Mutational analysis of a minibinder against a heterokaryon incompatibility domain

The surface covered by the binder centred on an exposed β-strand edge, flanked by helices and by a loop and short strand near the end of the target chain. The target was a heterokaryon incompatibility domain-containing protein from leotiomyceta, and the binder was an 89-residue miniprotein.

Target sequence: MRLLNAHTMQLEEILDVEHAPAYAILSHTWGEKEVTFQSLHDEKNKSTSGYRKIESFCLQAIRDDFDYAWVDTCCIDKKDPTELSEAINSMFRWYQMSSVCYVYLSDVEVDERGPQTYYFL

Starting binder sequence: MSVEREVYVRLPDGSGLRVRLEPSPFGGVLIIVQKKPPQPYTPWTEEELEVAESLIEILERTKDRDSPVVRRLREILREALEEERERRR

Predicted complex (target, then binder):
Amino acid sequence: MRLLNAHTMQLEEILDVEHAPAYAILSHTWGEKEVTFQSLHDEKNKSTSGYRKIESFCLQAIRDDFDYAWVDTCCIDKKDPTELSEAINSMFRWYQMSSVCYVYLSDVEVDERGPQTYYFL
Amino acid sequence: MSVEREVYVRLPDGSGLRVRLEPSPFGGVLIIVQKKPPQPYTPWTEEELEVAESLIEILERTKDRDSPVVRRLREILREALEEERERRR
Repeated sequence: MRLLNAHTMQLEEILDVEHAPAYAILSHTWGEKEVTFQSLHDEKNKSTSGYRKIESFCLQAIRDDFDYAWVDTCCIDKKDPTELSEAINSMFRWYQMSSVCYVYLSDVEVDERGPQTYYFL
Repeated sequence: MSVEREVYVRLPDGSGLRVRLEPSPFGGVLIIVQKKPPQPYTPWTEEELEVAESLIEILERTKDRDSPVVRRLREILREALEEERERRR
């Protein structure tokens, strides 16, 4: 499996999955400008909303004391049909092995004026 | 600003989840689901009850409501809320 180093935003191959470092996993719906395995280090993508989303996720993981993160859009080479198929079959286990799951929802906001108040966009 | 929006959910195997609702700095929200080791049962506070009800409504109405992760989290929270309400009778 492949993990994202939250501090460097570099991908690292994990050969011994049983001894993988603790990691945070992101659950999100893909948008139009998602950062992929191929585009993660492309300088023209660093200003996109997809890159900023992953950057924000990495910062949250660091605040929660995790050095590693998993994000399906960049941690899987989706242009490789064999790797994509294996990732889909393994994804349930990768959620089970994760220490924390972040569920990102883009259509909800918190109204900070009230403690339990939220609204849909 | 720190607004405590969290609930502890005890799973059938005795383990737990700490579920938090946080604003995202780029718009939207993060629901943060952290695994916890087995802990003794503690009744929900009124704040936790309100958070659980809010999380369920969010997970029912979001455009992502059909994703497997959202469905599973919604099921977990619904079951925990039903159990908590039964204990309060």

Every structure was predicted and every binding outcome inferred from those models; nothing was measured.

Initially, V29, I31 and V33 in the binder's third strand paired through their backbones with target L105, V103 and C101, while its first helix lay against target Y118 and F120. Each step mutated the parent sequence, the best binder to that point.

1. For L30->M with V33->T, the predicted change in binding was negligible. In the third strand, methionine retained target Y104 and exchanged Q60 for Y102, while threonine added a hydrogen bond to the target C101 backbone. Neither mutation was kept.

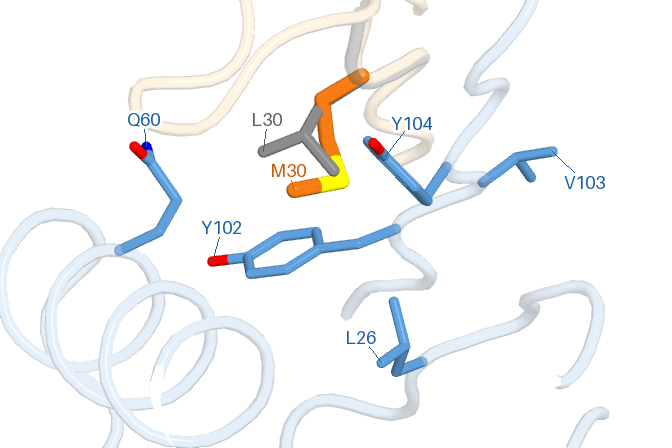
L30->M near target Q60, Y102 and Y104, with the old side chain gray, the new orange and target residues blue. Dashes in these pictures mark polar contacts in a single prediction; the text goes by what most predictions agree on, which may be fewer bonds.

2. The I32->L, V33->L and K35->Q variant, set against the parent sequence, was a weaker predicted binder and was discarded. Strand pairing survived, but glutamine lost the lysine's hydrogen bonds to the backbone of target Y95, Q96 and S98. Lysine's positive charge plausibly suited the carbonyls at this helix end.

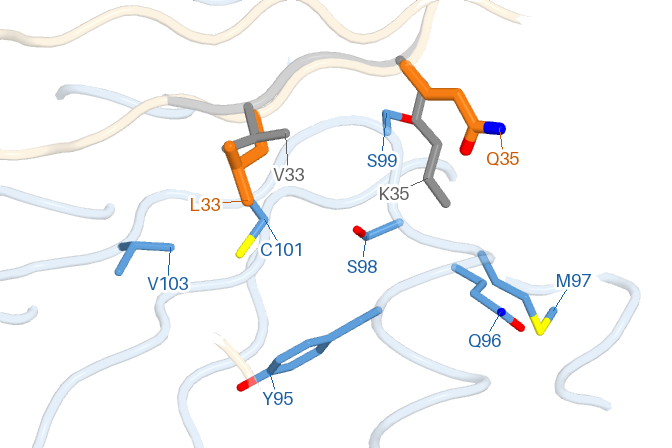
K35->Q and V33->L beside target Y95, Q96, S98, C101 and V103.

3. Applied together, V33->Y, T62->Y and V70->I were predicted to be neutral and were not retained. Binder Y33 added packing against target C101 and V103, while loop residue Y62 traded a hydrogen bond with target D107 for one with the S106 backbone. Binder position 70 remained peripheral.

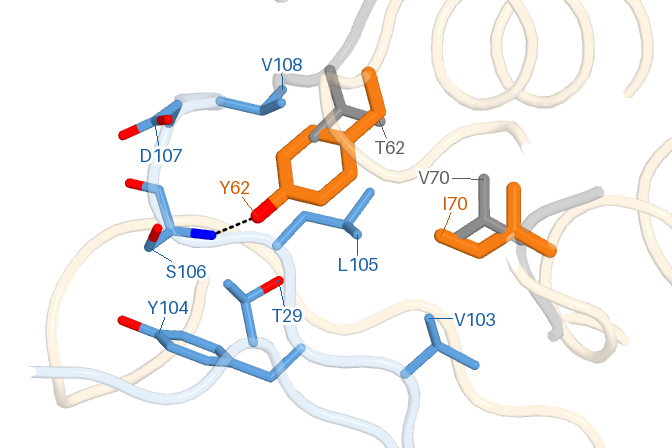
T62->Y and V70->I near target V103, L105, S106 and D107.

4. K35->T, S54->R and K63->S probably impaired binding, according to the models, and were dropped. Threonine bonded to the backbone of target Y95 and S99 but no longer Q96 or S98, and loop residue S63 lost target S106. New bonds from binder R54 to target Q116 apparently did not compensate.

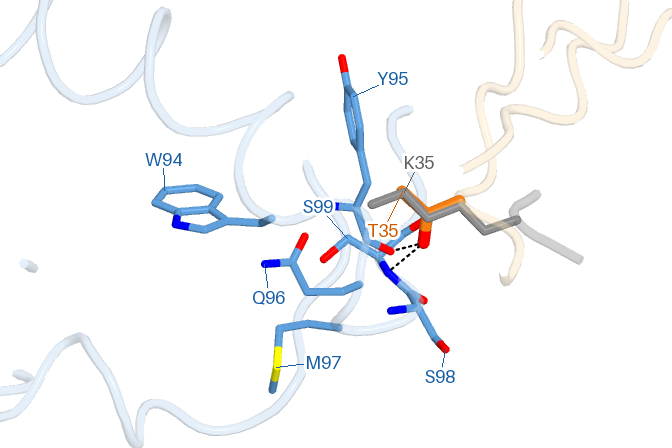
K35->T beside target Y95, Q96, S98 and S99.

5. When E57->K and T62->I were introduced, predicted binding weakened, so the parent sequence stood. Helix position 57 lost its hydrogen bond and packing with target Y118. Isoleucine, lacking a hydroxyl, gave up target D107 and L105 and rested against T29. Either loss could have contributed.

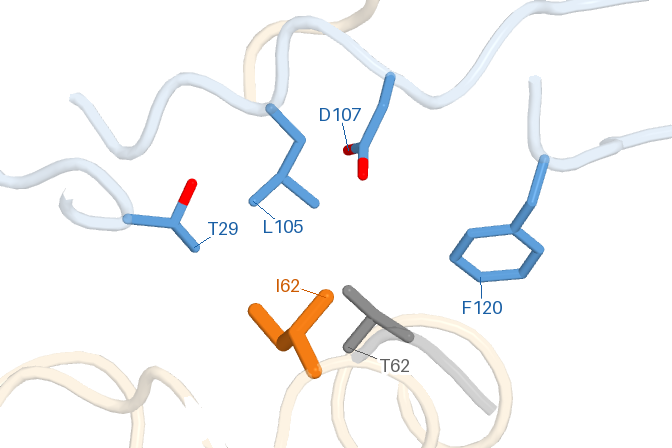
T62->I among target T29, L105 and D107.

6. With F26->Y and L30->V applied, modelled binding was maintained, and neither was adopted. Either aromatic ring at loop position 26 lay against target S56, while the shorter valine contacted target Y102 instead of Q60 and Y104.

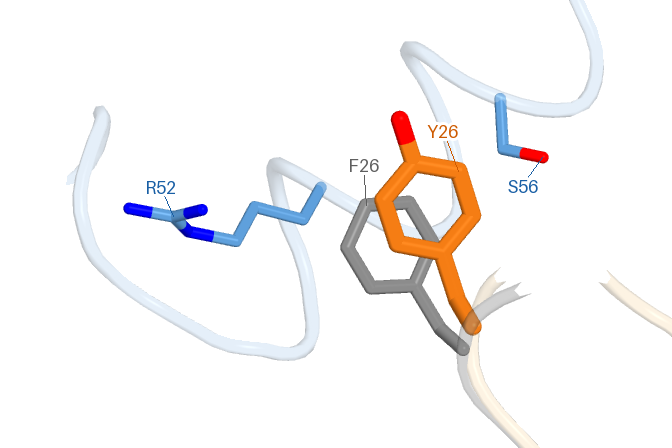
F26->Y next to target R52 and S56.

7. For R5->E, E50->Y and R61->M, the direction of predicted binding was sharply downward, and the set was rejected. The original residues had touched target P115, Q116 and F120, respectively. The variant could not be placed reliably on the target, so its contacts offered no explanation.

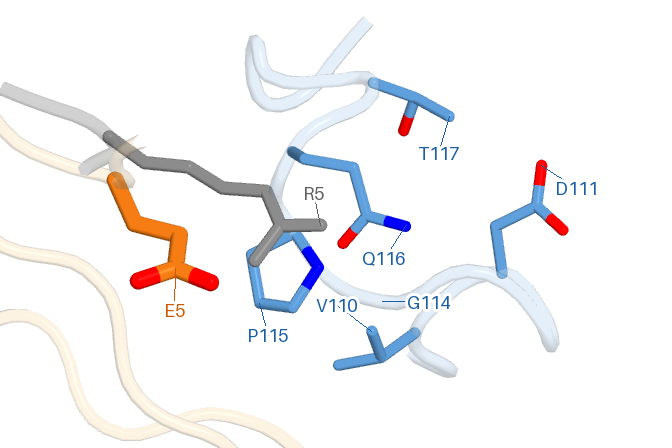
R5->E with target G114, P115 and Q116.

8. The I32->N and K35->N variant was computed to bind more weakly than the parent sequence, which was retained. Binder N32 still met target Y102. Binder N35 contacted target W94 and S99 but lacked the lysine's bonds at the helix end, again suggesting a preference for a long, cationic side chain.

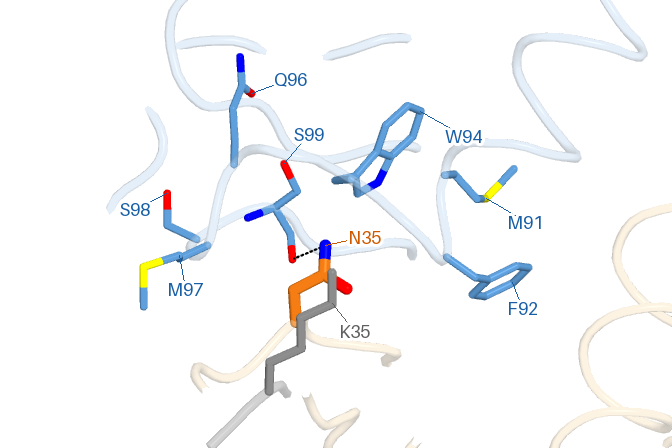
K35->N near target W94, Q96, S98 and S99.

9. Applied to this binder, P23->R and P25->D were predicted to be beneficial, and both entered the parent sequence. The prolines, in the second strand and following loop, had only grazed the target. Arginine now bonded to the target V110 backbone and formed a salt bridge with E112, while aspartate paired with target R63. Charge complementarity was a likely cause, although neither mutation was tested alone.

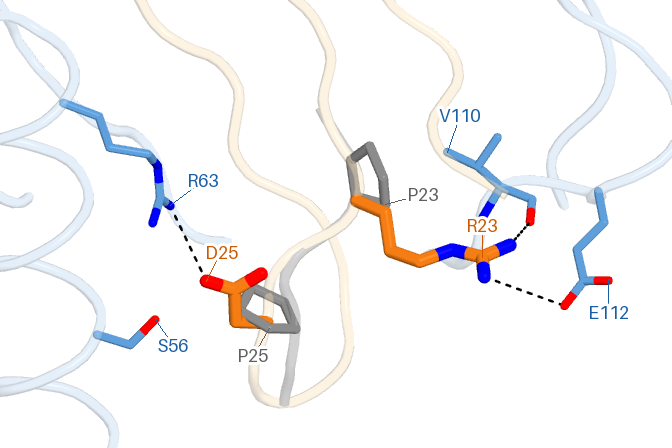
P23->R and P25->D with target S56, R63, V110 and E112.

10. R5->Y, F26->I and S54->A probably made no difference to modelled binding and were set aside. Tyrosine stayed on the target loop at G114 and P115, isoleucine preserved the phenylalanine's current packing against target K53 and Y104, and alanine still touched target Y118.

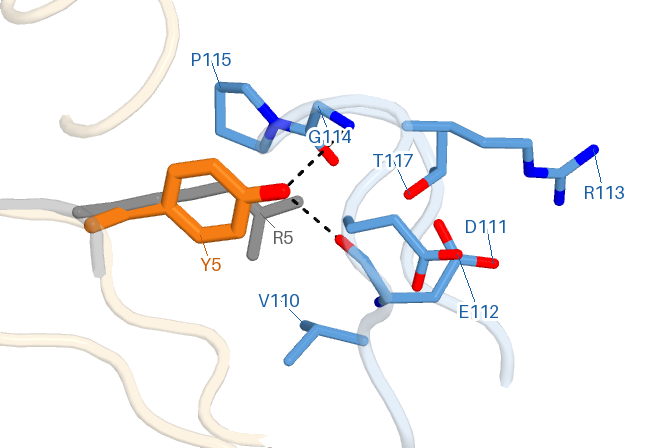
R5->Y beside target D111, G114 and P115.

11. Once D25->P, F26->G and S54->D were introduced, predicted binding weakened, and the variant was discarded. The binder loop lost both its salt bridge to target R63 and its packing against K53 and Y104. Binder D54 kept contact with target Y118, but binder E57 did not, leaving several possible causes.

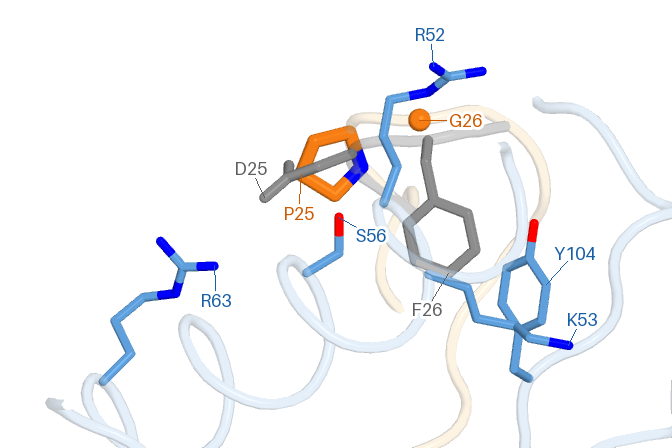
F26->G and D25->P near target K53, R63 and Y104.

12. With R5->Y and Q34->E applied, binding was predicted to be maintained, and the parent sequence stayed unchanged. Tyrosine lay along target G114, P115 and Q116, apparently an adequate substitute for arginine. Binder strand position 34 remained marginal to the interface.

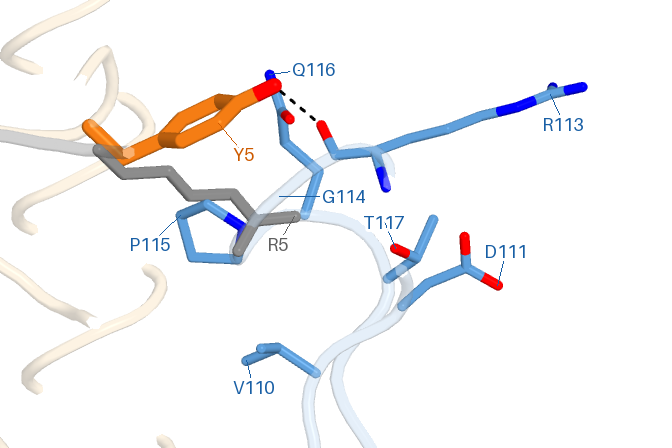
R5->Y alongside target R113, G114, P115 and Q116.

13. For R5->Y, E57->F and V69->T, predicted binding moved downward, and none was kept. Phenylalanine lost target Y118, while threonine in the second helix bonded to target S27 but left Y95. Since binder Y5 had been tolerated earlier, these two changes were the likelier causes.

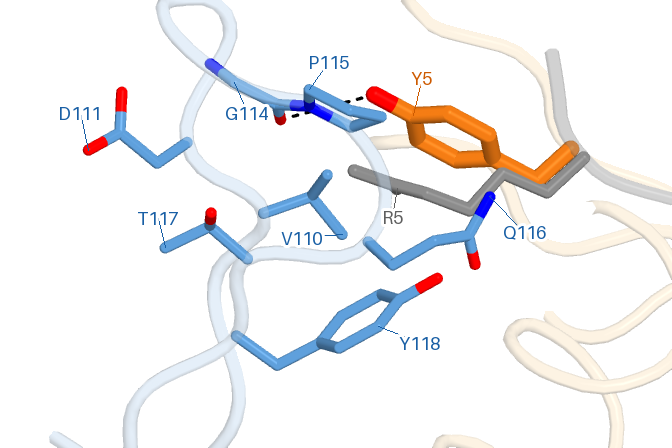
R5->Y near target V110, G114 and P115.

14. The V3->E, Q34->E and L59->V variant was a stronger predicted binder and became the parent sequence. None of these residues, in a loop, the third strand and the first helix respectively, made substantial target contact. Binder K35 gained a hydrogen bond to target S98, but the contacts did not clearly explain the improvement.

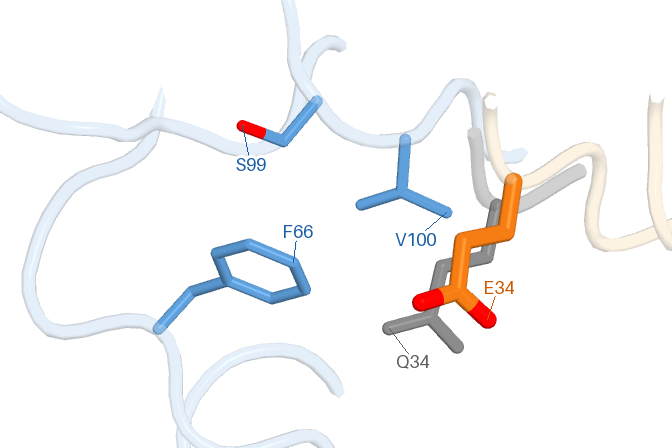
Q34->E near target F66, S99 and V100.

15. Applied jointly, L21->V, F26->D and V33->I were predicted to be detrimental and were rejected. Valine reached target Y118, isoleucine preserved strand pairing, and aspartate bonded to target S56 and Y104. These gains may not have offset the removal of a hydrophobic loop residue and the loss of hydrogen bonds to target Q60, S98 and E109.

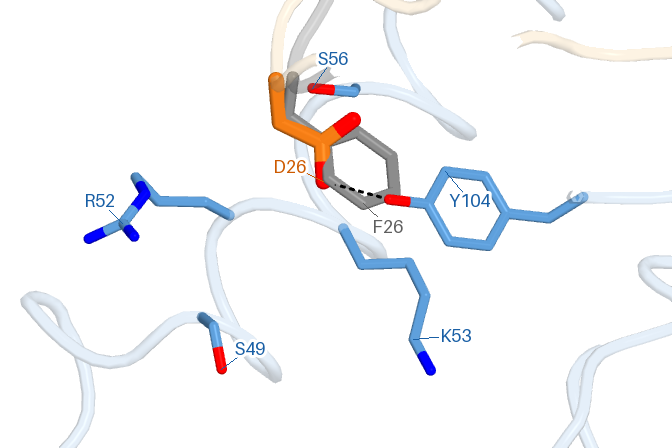
F26->D among target R52, S56 and Y104.

16. L21->H, F26->S and I31->Y probably impaired binding, by a large computed margin, and were dropped. Histidine touched target V110 and tyrosine added packing against target V103 and L105, but serine only brushed the target's K53 and Y104. Lost hydrophobic cover, or strain from a bulky residue in the paired strand, might have been responsible.

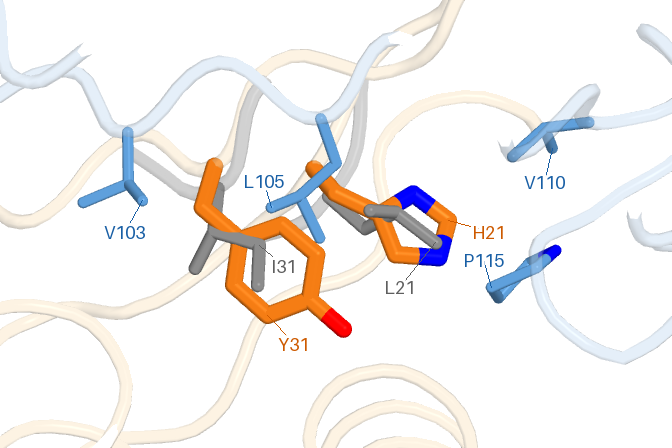
I31->Y and L21->H with target V103, L105, V110 and P115.

17. When R23->S, S24->N and V69->I were introduced, modelled binding weakened, and the parent sequence was kept. All three positions retained their partners, and asparagine added a bond to target S56. The cost may have been indirect, since binder E22 lost target Q60 and binder F26 lost target Y104.

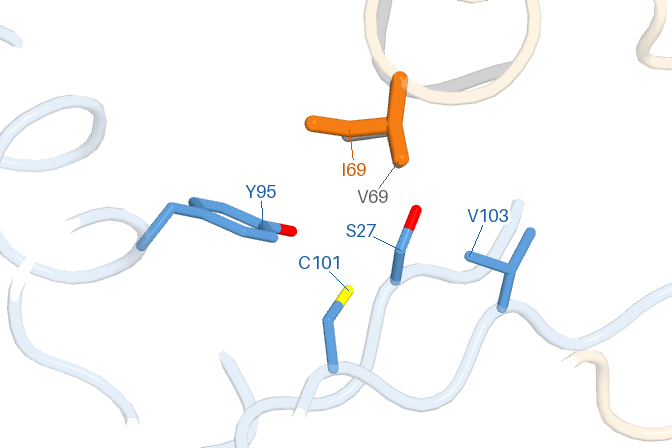
V69->I beside target S27 and Y95.

The best design was that of step 14, carrying V3->E, P23->R, P25->D, Q34->E and L59->V. Its predicted binding was far better than that of the starting sequence, and its interface was modelled with confidence.

Final binder sequence: MSEEREVYVRLPDGSGLRVRLERSDFGGVLIIVEKKPPQPYTPWTEEELEVAESLIEIVERTKDRDSPVVRRLREILREALEEERERRR

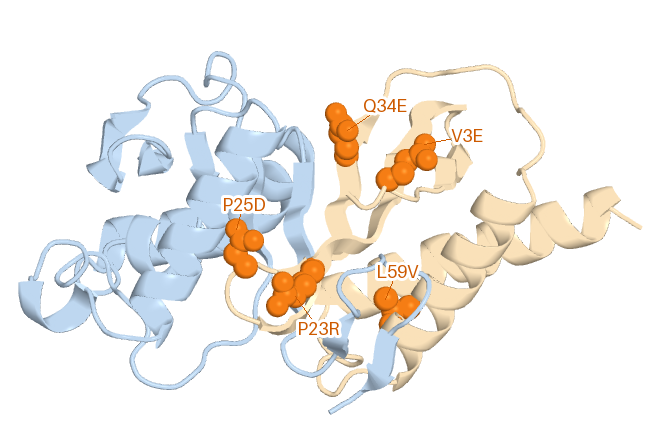
The final complex, with the target pale blue, the binder pale orange and side chains differing from the start as orange spheres.

Overall, the predictions favored a binder strand pairing with the target's edge through positions 29, 31 and 33, where position 33 accepted valine, threonine or tyrosine. They also favored lysine at binder position 35 for the target's helix-end carbonyls, glutamate at 57 against target Y118, and a sizeable hydrophobic residue at 26 near target K53 and Y104. Arginine at 23 and aspartate at 25 helped as a pair, although of their salt bridges only the one to target R63 persisted in the final model.

Because mutations were always combined, each positional preference remained an inference. With that limit, the predictions argued against shortening binder K35, replacing E57 or V69, or placing glycine or a small polar residue at position 26, and gave no support to enlarging positions 31 and 33 merely to add contacts.